# A nanobody against 5-carboxymethyl-2-hydroxymuconate Delta-isomerase

The binder covers a loop-rich patch of this Flavobacterium enzyme, where charged side chains flank exposed backbone and a few hydrophobic residues.

Target sequence: MPHFIIDCSENVIRLKSADDIMQDVFNAALSTGLFDEAEIKVRINPFSYYNNGNSIKDFIHVFAYIMEGRNVEQKANLSKVIVSKLNRVLPEVPVISINIKDFEKASYFNKTMI

Starting nanobody: QVQLVESGGGLVQAGGSLRLACIASGRTPSRKAMAWFRQAPGKEREFVAAISWSSGSTYYGESVKGRFTISRDNAKNTVYLQMNRLKPEDTAVYFCAADLNHDFGAIGDRSYDFWGQGTQVTVSS

Predicted complex (target, then binder):
């Protein structure tokens, strides 16, 4: 069920297409072996208006929402692999970051559970 | 409800091989993953291996990588654990588990909804 939500400055999708950036994040997540390919969900939000320390420097931030049950080492590797991939393909973006948030199993629900 | 029954445990010499099977029976709701865990006396339950029911993708614990192989037979509702080059530290009760609705790759035992009763594996020096 993992969701990877990419927030970025609008200029980022002019440097590299939104589709390609989403595919890069998808491939990086898949390479960890933590997820089935069909379960990985990626989407991107380009922002026209933002403030980064009183500047308009480019940024990418990935919100990674995954089901609980992975340890710190697995999550740290997921974070490193995604940020490293984005830095490799978009080295001109000065701010690239990610956070990982667990979904609680007991309160999670989706259509297949009906 | 789903019932999971393990078989294939026993006594084996170090360096030997053993194949465990886990058969699911009863009403089997949609499941995402099947896994093997093990527990030695006085230790916490340890993740061994998992397999995605739909894709067949596998994930292994570090202590068993390269020695153990998890596989499945969807038609027989069975998951297998082939254990090669067994060591005395592999001695444990081995449990089969099923996760119905979560991502493949979880290593925490609380991520799994159904459990078998376990089968003893003993590896002699």

Numbering is sequential along each chain rather than by an antibody scheme. Structures and outcomes are computed, not measured, with each effect resting on a model's rating of the predicted interface.

Initially, the binder's CDR2 meets target Gly33, Leu34, Asp36 and Gln74, while CDR3 follows the target loop around Gly69 and reaches Lys105. Each mutant is built on and compared with the incumbent, the best design so far.

## 1. Asp103Gln and Gly108Tyr

Asp103Gln with Gly108Tyr is expected to weaken binding greatly. In the incumbent, Asp103 forms a salt bridge with target Arg70 but sits near the like-charged Glu39, and Gly108 hydrogen-bonds backbone to backbone with target Gly69. The mutant has no reliable placement, so neither mutation can be singled out.

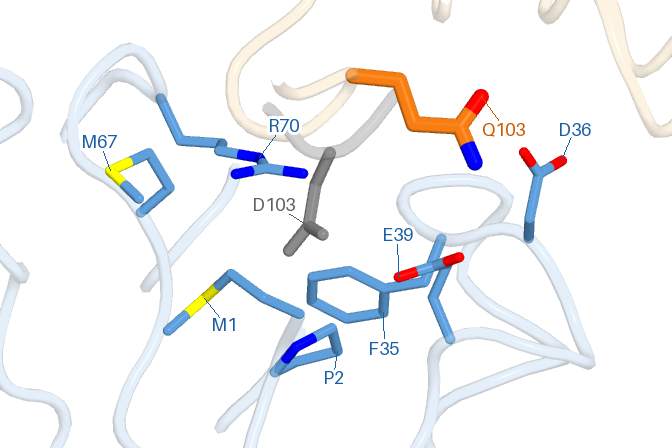
Asp103Gln overlaid on the earlier pose near target Glu39 and Arg70, with the old side chain gray, the new one orange and target residues blue. Here and below, any dashes link polar atoms that lie close in one sampled model; the text counts only contacts that most of the models share.

## 2. Gly105Tyr and Gly108Asp

With Gly105Tyr and Gly108Asp, predicted affinity is far lower. Binder Gly105 only grazes target Leu34, Arg70 and Gln74. Replacing two glycines may crowd the interface or restrict the loop's shape, but the model finds no convincing pose to check this against.

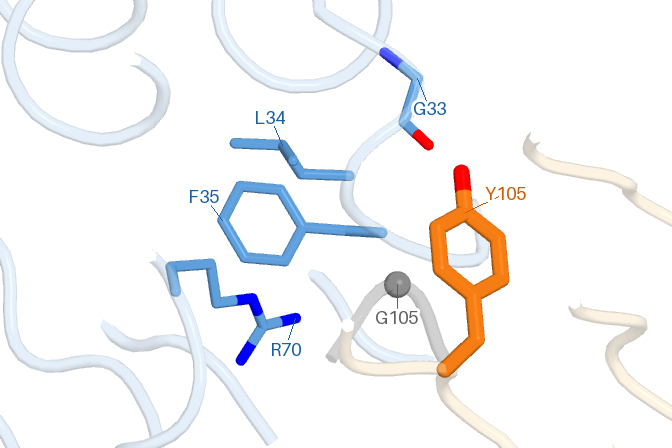
Gly105Tyr overlaid on the earlier pose near target Leu34 and Arg70.

## 3. His102Asn and Arg110Trp

The prediction for His102Asn with Arg110Trp is that binding drops sharply. The binder gives up a ring resting against target Met67 and Lys105, and a positive charge at the contact's edge. Either loss could matter, and the new contacts are uncertain.

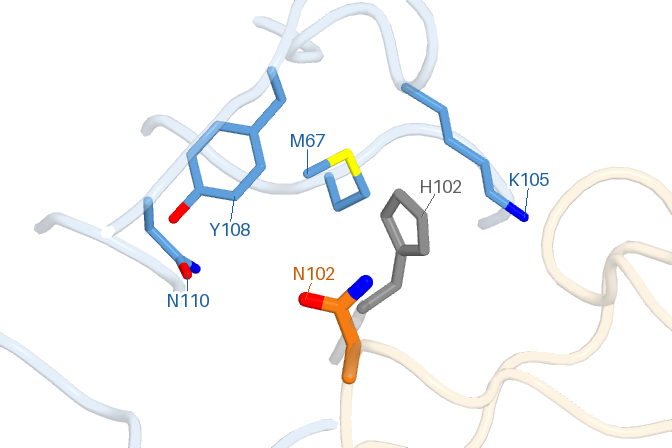
His102Asn overlaid on the earlier pose near target Met67 and Lys105.

## 4. His102Asp and Phe104His

After His102Asp and Phe104His, the binder is predicted to bind more loosely. Binder Phe104 lies against target Asp36, its backbone hydrogen-bonded to Arg70. Both replacements are more polar, and Asp102 adds negative charge near an acidic patch. These are possible costs only, since the mutant does not dock convincingly.

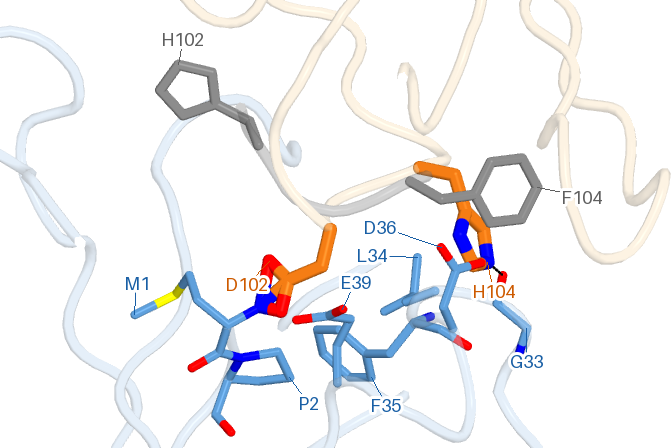
Phe104His and His102Asp near target Phe35, Asp36 and Glu39.

## 5. Asp103Gln and Phe104Ile

Asp103Gln with Phe104Ile is expected to improve binding, and this mutant becomes the incumbent. Neutral Gln103 hydrogen-bonds to target Arg70 and lies against Met1 and Met67, without aspartate's like-charge conflict with Glu39. Ile104 finds a hydrophobic partner in target Phe35.

Elsewhere, binder Gly105 gains backbone hydrogen bonds to target Leu34 and Gln74, and binder Arg31 pairs with target Glu39, while binder Asn101 and His102 lose packing. The loop seems to reseat, and the two mutations share the credit.

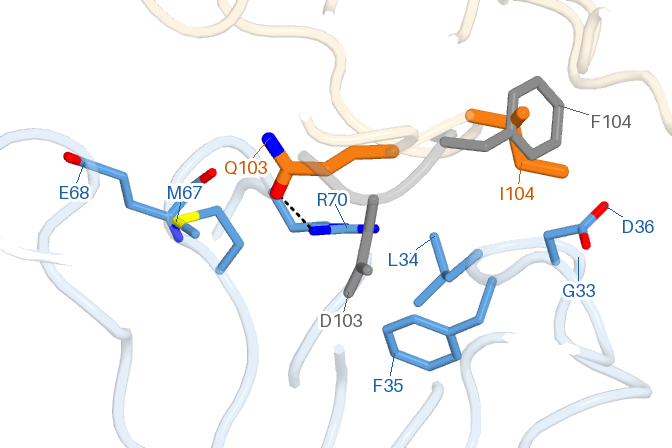
Asp103Gln and Phe104Ile near target Phe35, Met67 and Arg70.

## 6. Ile104Pro

For Ile104Pro, predicted affinity is far below the incumbent's, and no dependable pose emerges. Proline removes the branched side chain that meets target Phe35. It also constrains the backbone, perhaps disturbing the hydrogen bonds of neighboring binder Gly105.

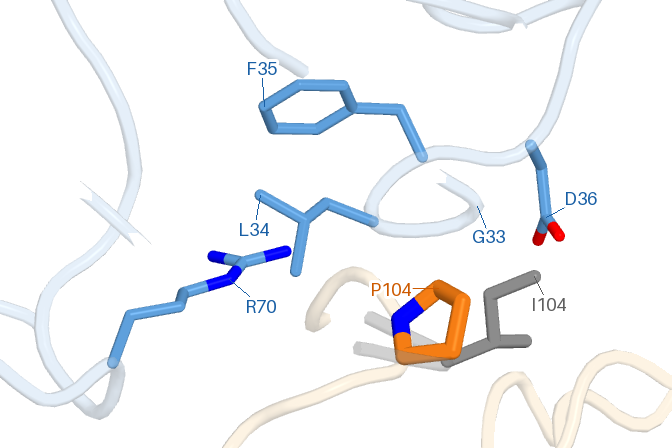
Ile104Pro near target Leu34 and Phe35.

## 7. Ala106Tyr

The call for Ala106Tyr is a steep fall in predicted binding. Ala106 sits against target Gly69, where the two backbones run close together. An aromatic ring probably lacks room, although the mutant's placement is too uncertain to show a clash.

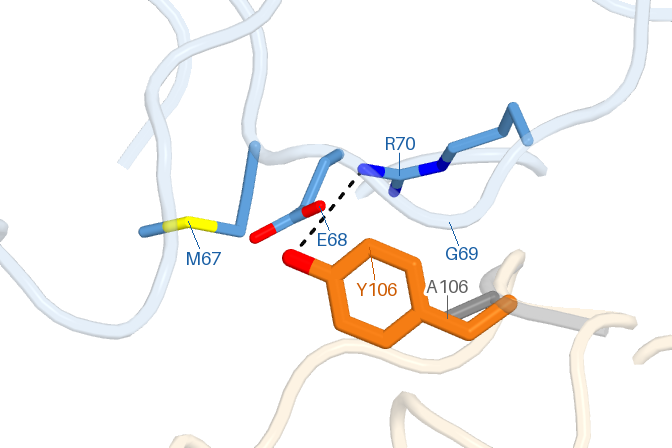
Ala106Tyr near target Gly69 and Arg70.

## 8. Tyr59Asn and Gln103Trp

After Tyr59Asn and Gln103Trp, the binder is expected to bind much more loosely. Tyr59, in CDR2, covers target Gly33 and Leu34 and hydrogen-bonds to Gln74, a span asparagine is probably too short for. Tryptophan cannot reproduce glutamine's hydrogen bond to target Arg70. Without a trustworthy pose, both explanations stay open.

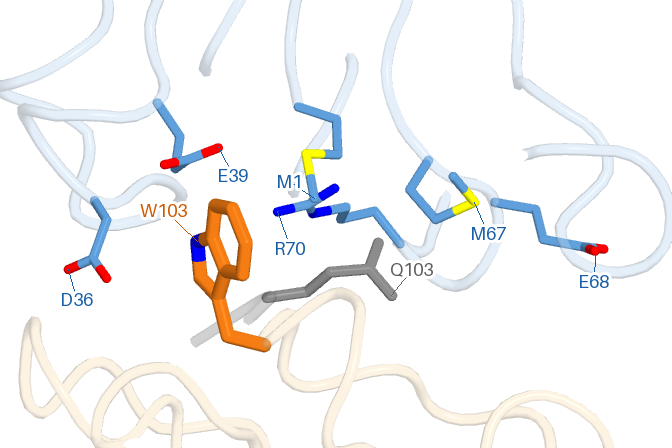
Gln103Trp near target Met67 and Arg70.

## 9. Ser30Asp and Gly108Tyr

Ser30Asp with Gly108Tyr is expected to strengthen binding, and both are carried forward. Binder Tyr108 lies across target Gly69, Arg70 and Asn71, replacing glycine's backbone hydrogen bond with broad packing. Binder Arg110 gains a salt bridge to target Glu68, while binder Ser52 loses its hydrogen bond to target Asp36.

Position 30, in CDR1, makes no steady contact before or after, so tyrosine is the likelier contributor, though it is not tested alone. Mutant 1 also has Gln103 and Tyr108, but with Phe104 and Ser30, so context appears to matter.

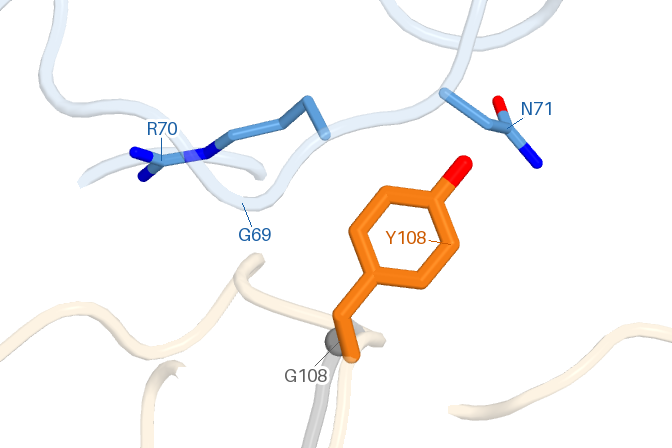
Gly108Tyr near target Gly69, Arg70 and Asn71.

## 10. Tyr108Lys and Tyr112Thr

With Tyr108Lys and Tyr112Thr, predicted affinity is much lower, and the pose is unresolved. Lysine replaces the binder's flat ring with a flexible, positive chain near target Arg70. Binder Tyr112 only brushes target Lys105, but it could help support CDR3.

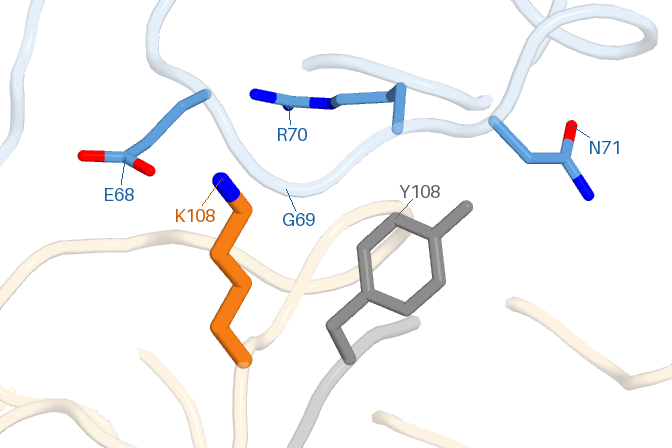
Tyr108Lys overlaid on the earlier pose near target Gly69, Arg70 and Asn71.

## 11. Asn101Val and Gln103Asp

The prediction for Asn101Val with Gln103Asp is that binding goes down. Val101 gains packing on the target's Lys105 and Tyr108. Asp103 regains a salt bridge with target Arg70, but moves from Met67 to Phe35 and Asp36. Binder His102 shifts toward target Met67, and binder Arg31 loses its bridge to target Glu39. Returning negative charge to this acidic neighborhood may outweigh the new contacts.

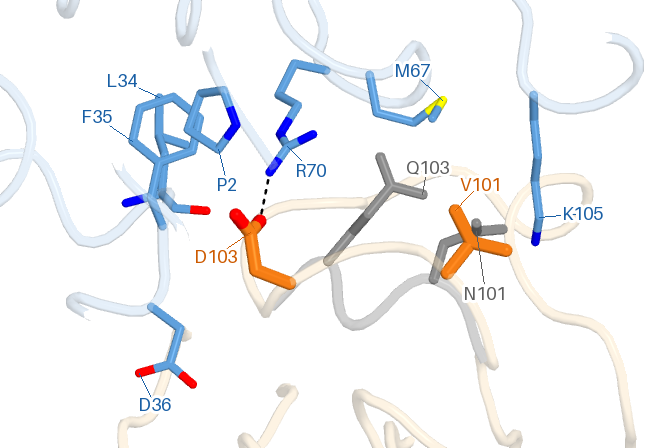
Gln103Asp and Asn101Val near target Asp36, Arg70 and Lys105.

## 12. Ala106Leu

After Ala106Leu, the binder is predicted to bind far more loosely, with no credible pose. In this incumbent, Ala106 only skims target Gly69 and Arg70. Leucine and tyrosine both fare badly here as single mutations, which suggests that light contact does not mean spare room.

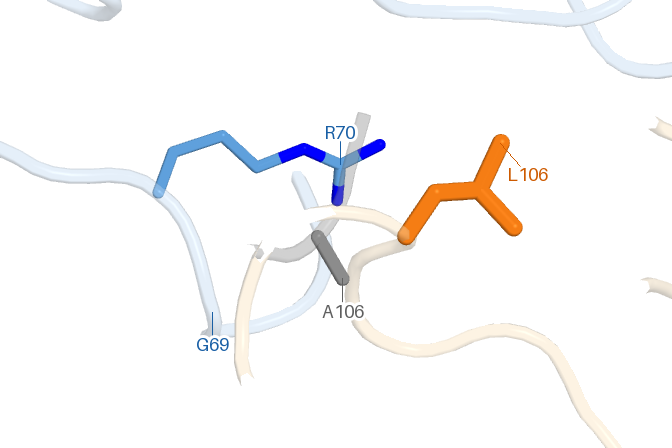
Ala106Leu overlaid on the earlier pose near target Gly69 and Arg70.

## 13. Ser111Thr

Ser111Thr is expected to improve binding, making it the new incumbent. Threonine keeps the backbone hydrogen bond to target Lys105 and adds packing against Glu68, plausibly because one extra methyl group fills a small gap. In CDR2, Ser52 takes over a hydrogen bond to target Asp36 from Ser57.

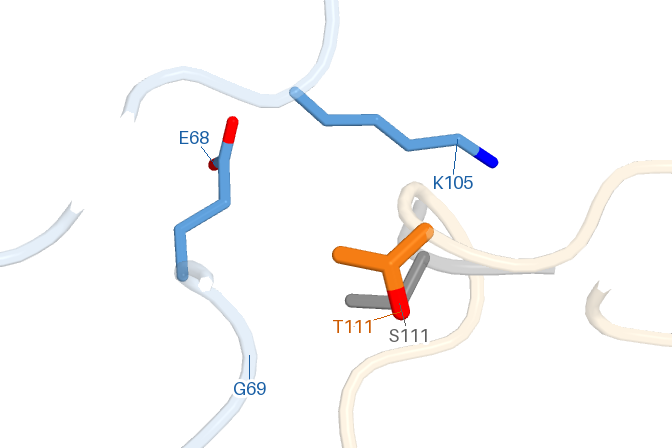
Ser111Thr near target Glu68 and Lys105.

## 14. Tyr108Arg and Asp113Thr

For Tyr108Arg with Asp113Thr, predicted affinity is far lower. Binder Arg108 still touches target Gly69 and bonds to Arg70's backbone, but loses the packing on Asn71. Binder Thr113 reduces a salt bridge with target Lys105 to a hydrogen bond. Binder His102 also loses its contacts with target Asp36 and Glu39, and new contacts from binder Asn101 and Gln103 apparently do not compensate.

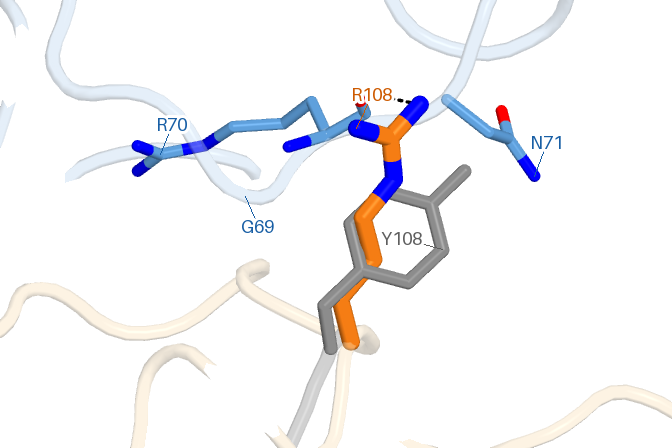
Tyr108Arg near target Gly69, Arg70 and Asn71.

## 15. Tyr59Trp and Arg110His

The call for Tyr59Trp with Arg110His is a large drop in predicted binding. Trp59 still covers target Gly33 and Leu34 but, lacking the hydroxyl, touches Gln74 without a hydrogen bond. The shorter, mostly neutral His110 loses the salt bridge to target Glu68. Binder Gly105's backbone bond to target Leu34 also disappears, so the cost may be cumulative.

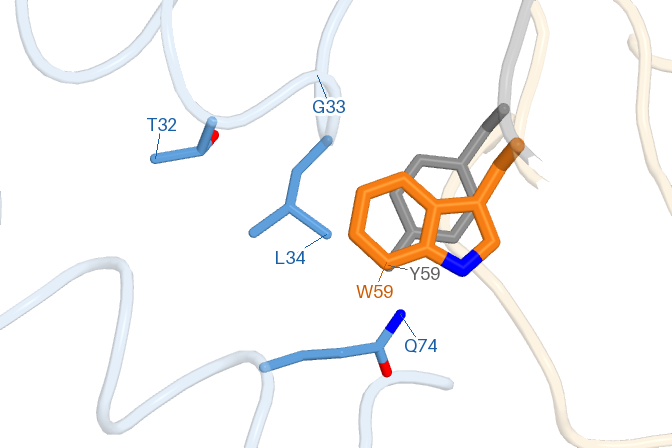
Tyr59Trp near target Gly33, Leu34 and Gln74.

## 16. Ile104Leu and Thr111Phe

After Ile104Leu and Thr111Phe, the binder is expected to bind much more weakly. Leucine, isoleucine's differently branched isomer, only grazes target Phe35. Phe111 keeps threonine's contacts and reaches target Gly69, but binder Arg110 loses its bridge to target Glu68, perhaps displaced by the ring. Binder Gln103 also loses packing on target Arg70.

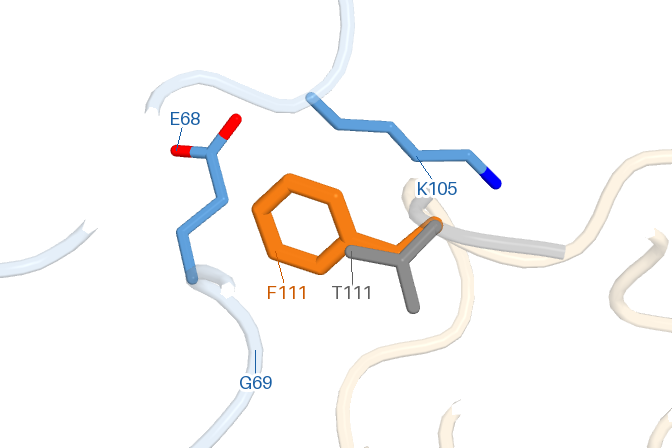
Thr111Phe near target Glu68, Gly69 and Lys105.

## The final design

The best design overall is mutant 13, which carries Ser30Asp, Asp103Gln, Phe104Ile, Gly108Tyr and Ser111Thr. Its interface is modelled with confidence, and it is predicted to bind far better than the starting nanobody.

Final sequence: QVQLVESGGGLVQAGGSLRLACIASGRTPDRKAMAWFRQAPGKEREFVAAISWSSGSTYYGESVKGRFTISRDNAKNTVYLQMNRLKPEDTAVYFCAADLNHQIGAIYDRTYDFWGQGTQVTVSS

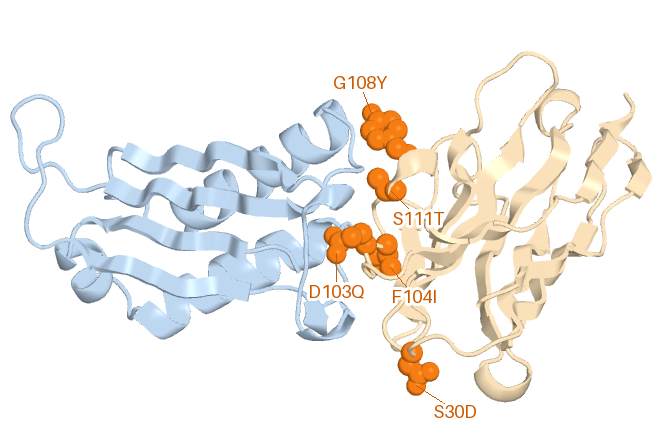
The whole final complex, with the target pale blue, the binder pale orange and side chains that differ from the start as orange spheres.

## What this target wants

The predictions favor a closely fitted CDR3. On the binder, that means neutral, polar Gln103 by target Arg70, branched Ile104 against target Phe35, and small Gly105 and Ala106, leaving Ile107's backbone to pair with target Gly69. An aromatic ring at binder 108 covers target Gly69 and Asn71, and compact Thr111 suits target Glu68.

Around this core, the favored design pairs binder Arg31, Arg110 and Asp113 with target Glu39, Glu68 and Lys105, respectively. Binder His102 also meets target Glu39. In CDR2, Ser52 and Ser55 hydrogen-bond to target Asp36, and Tyr59 supplies both a ring for target Leu34 and a hydroxyl for Gln74.

The clearest things to avoid are bulk at binder 106 and proline at 104. More tentatively, because these mutations come in pairs, the predictions disfavor negative charge at binder 102 or 103, charged residues at 108, a large ring at 111, and losing Tyr59 or the salt bridges.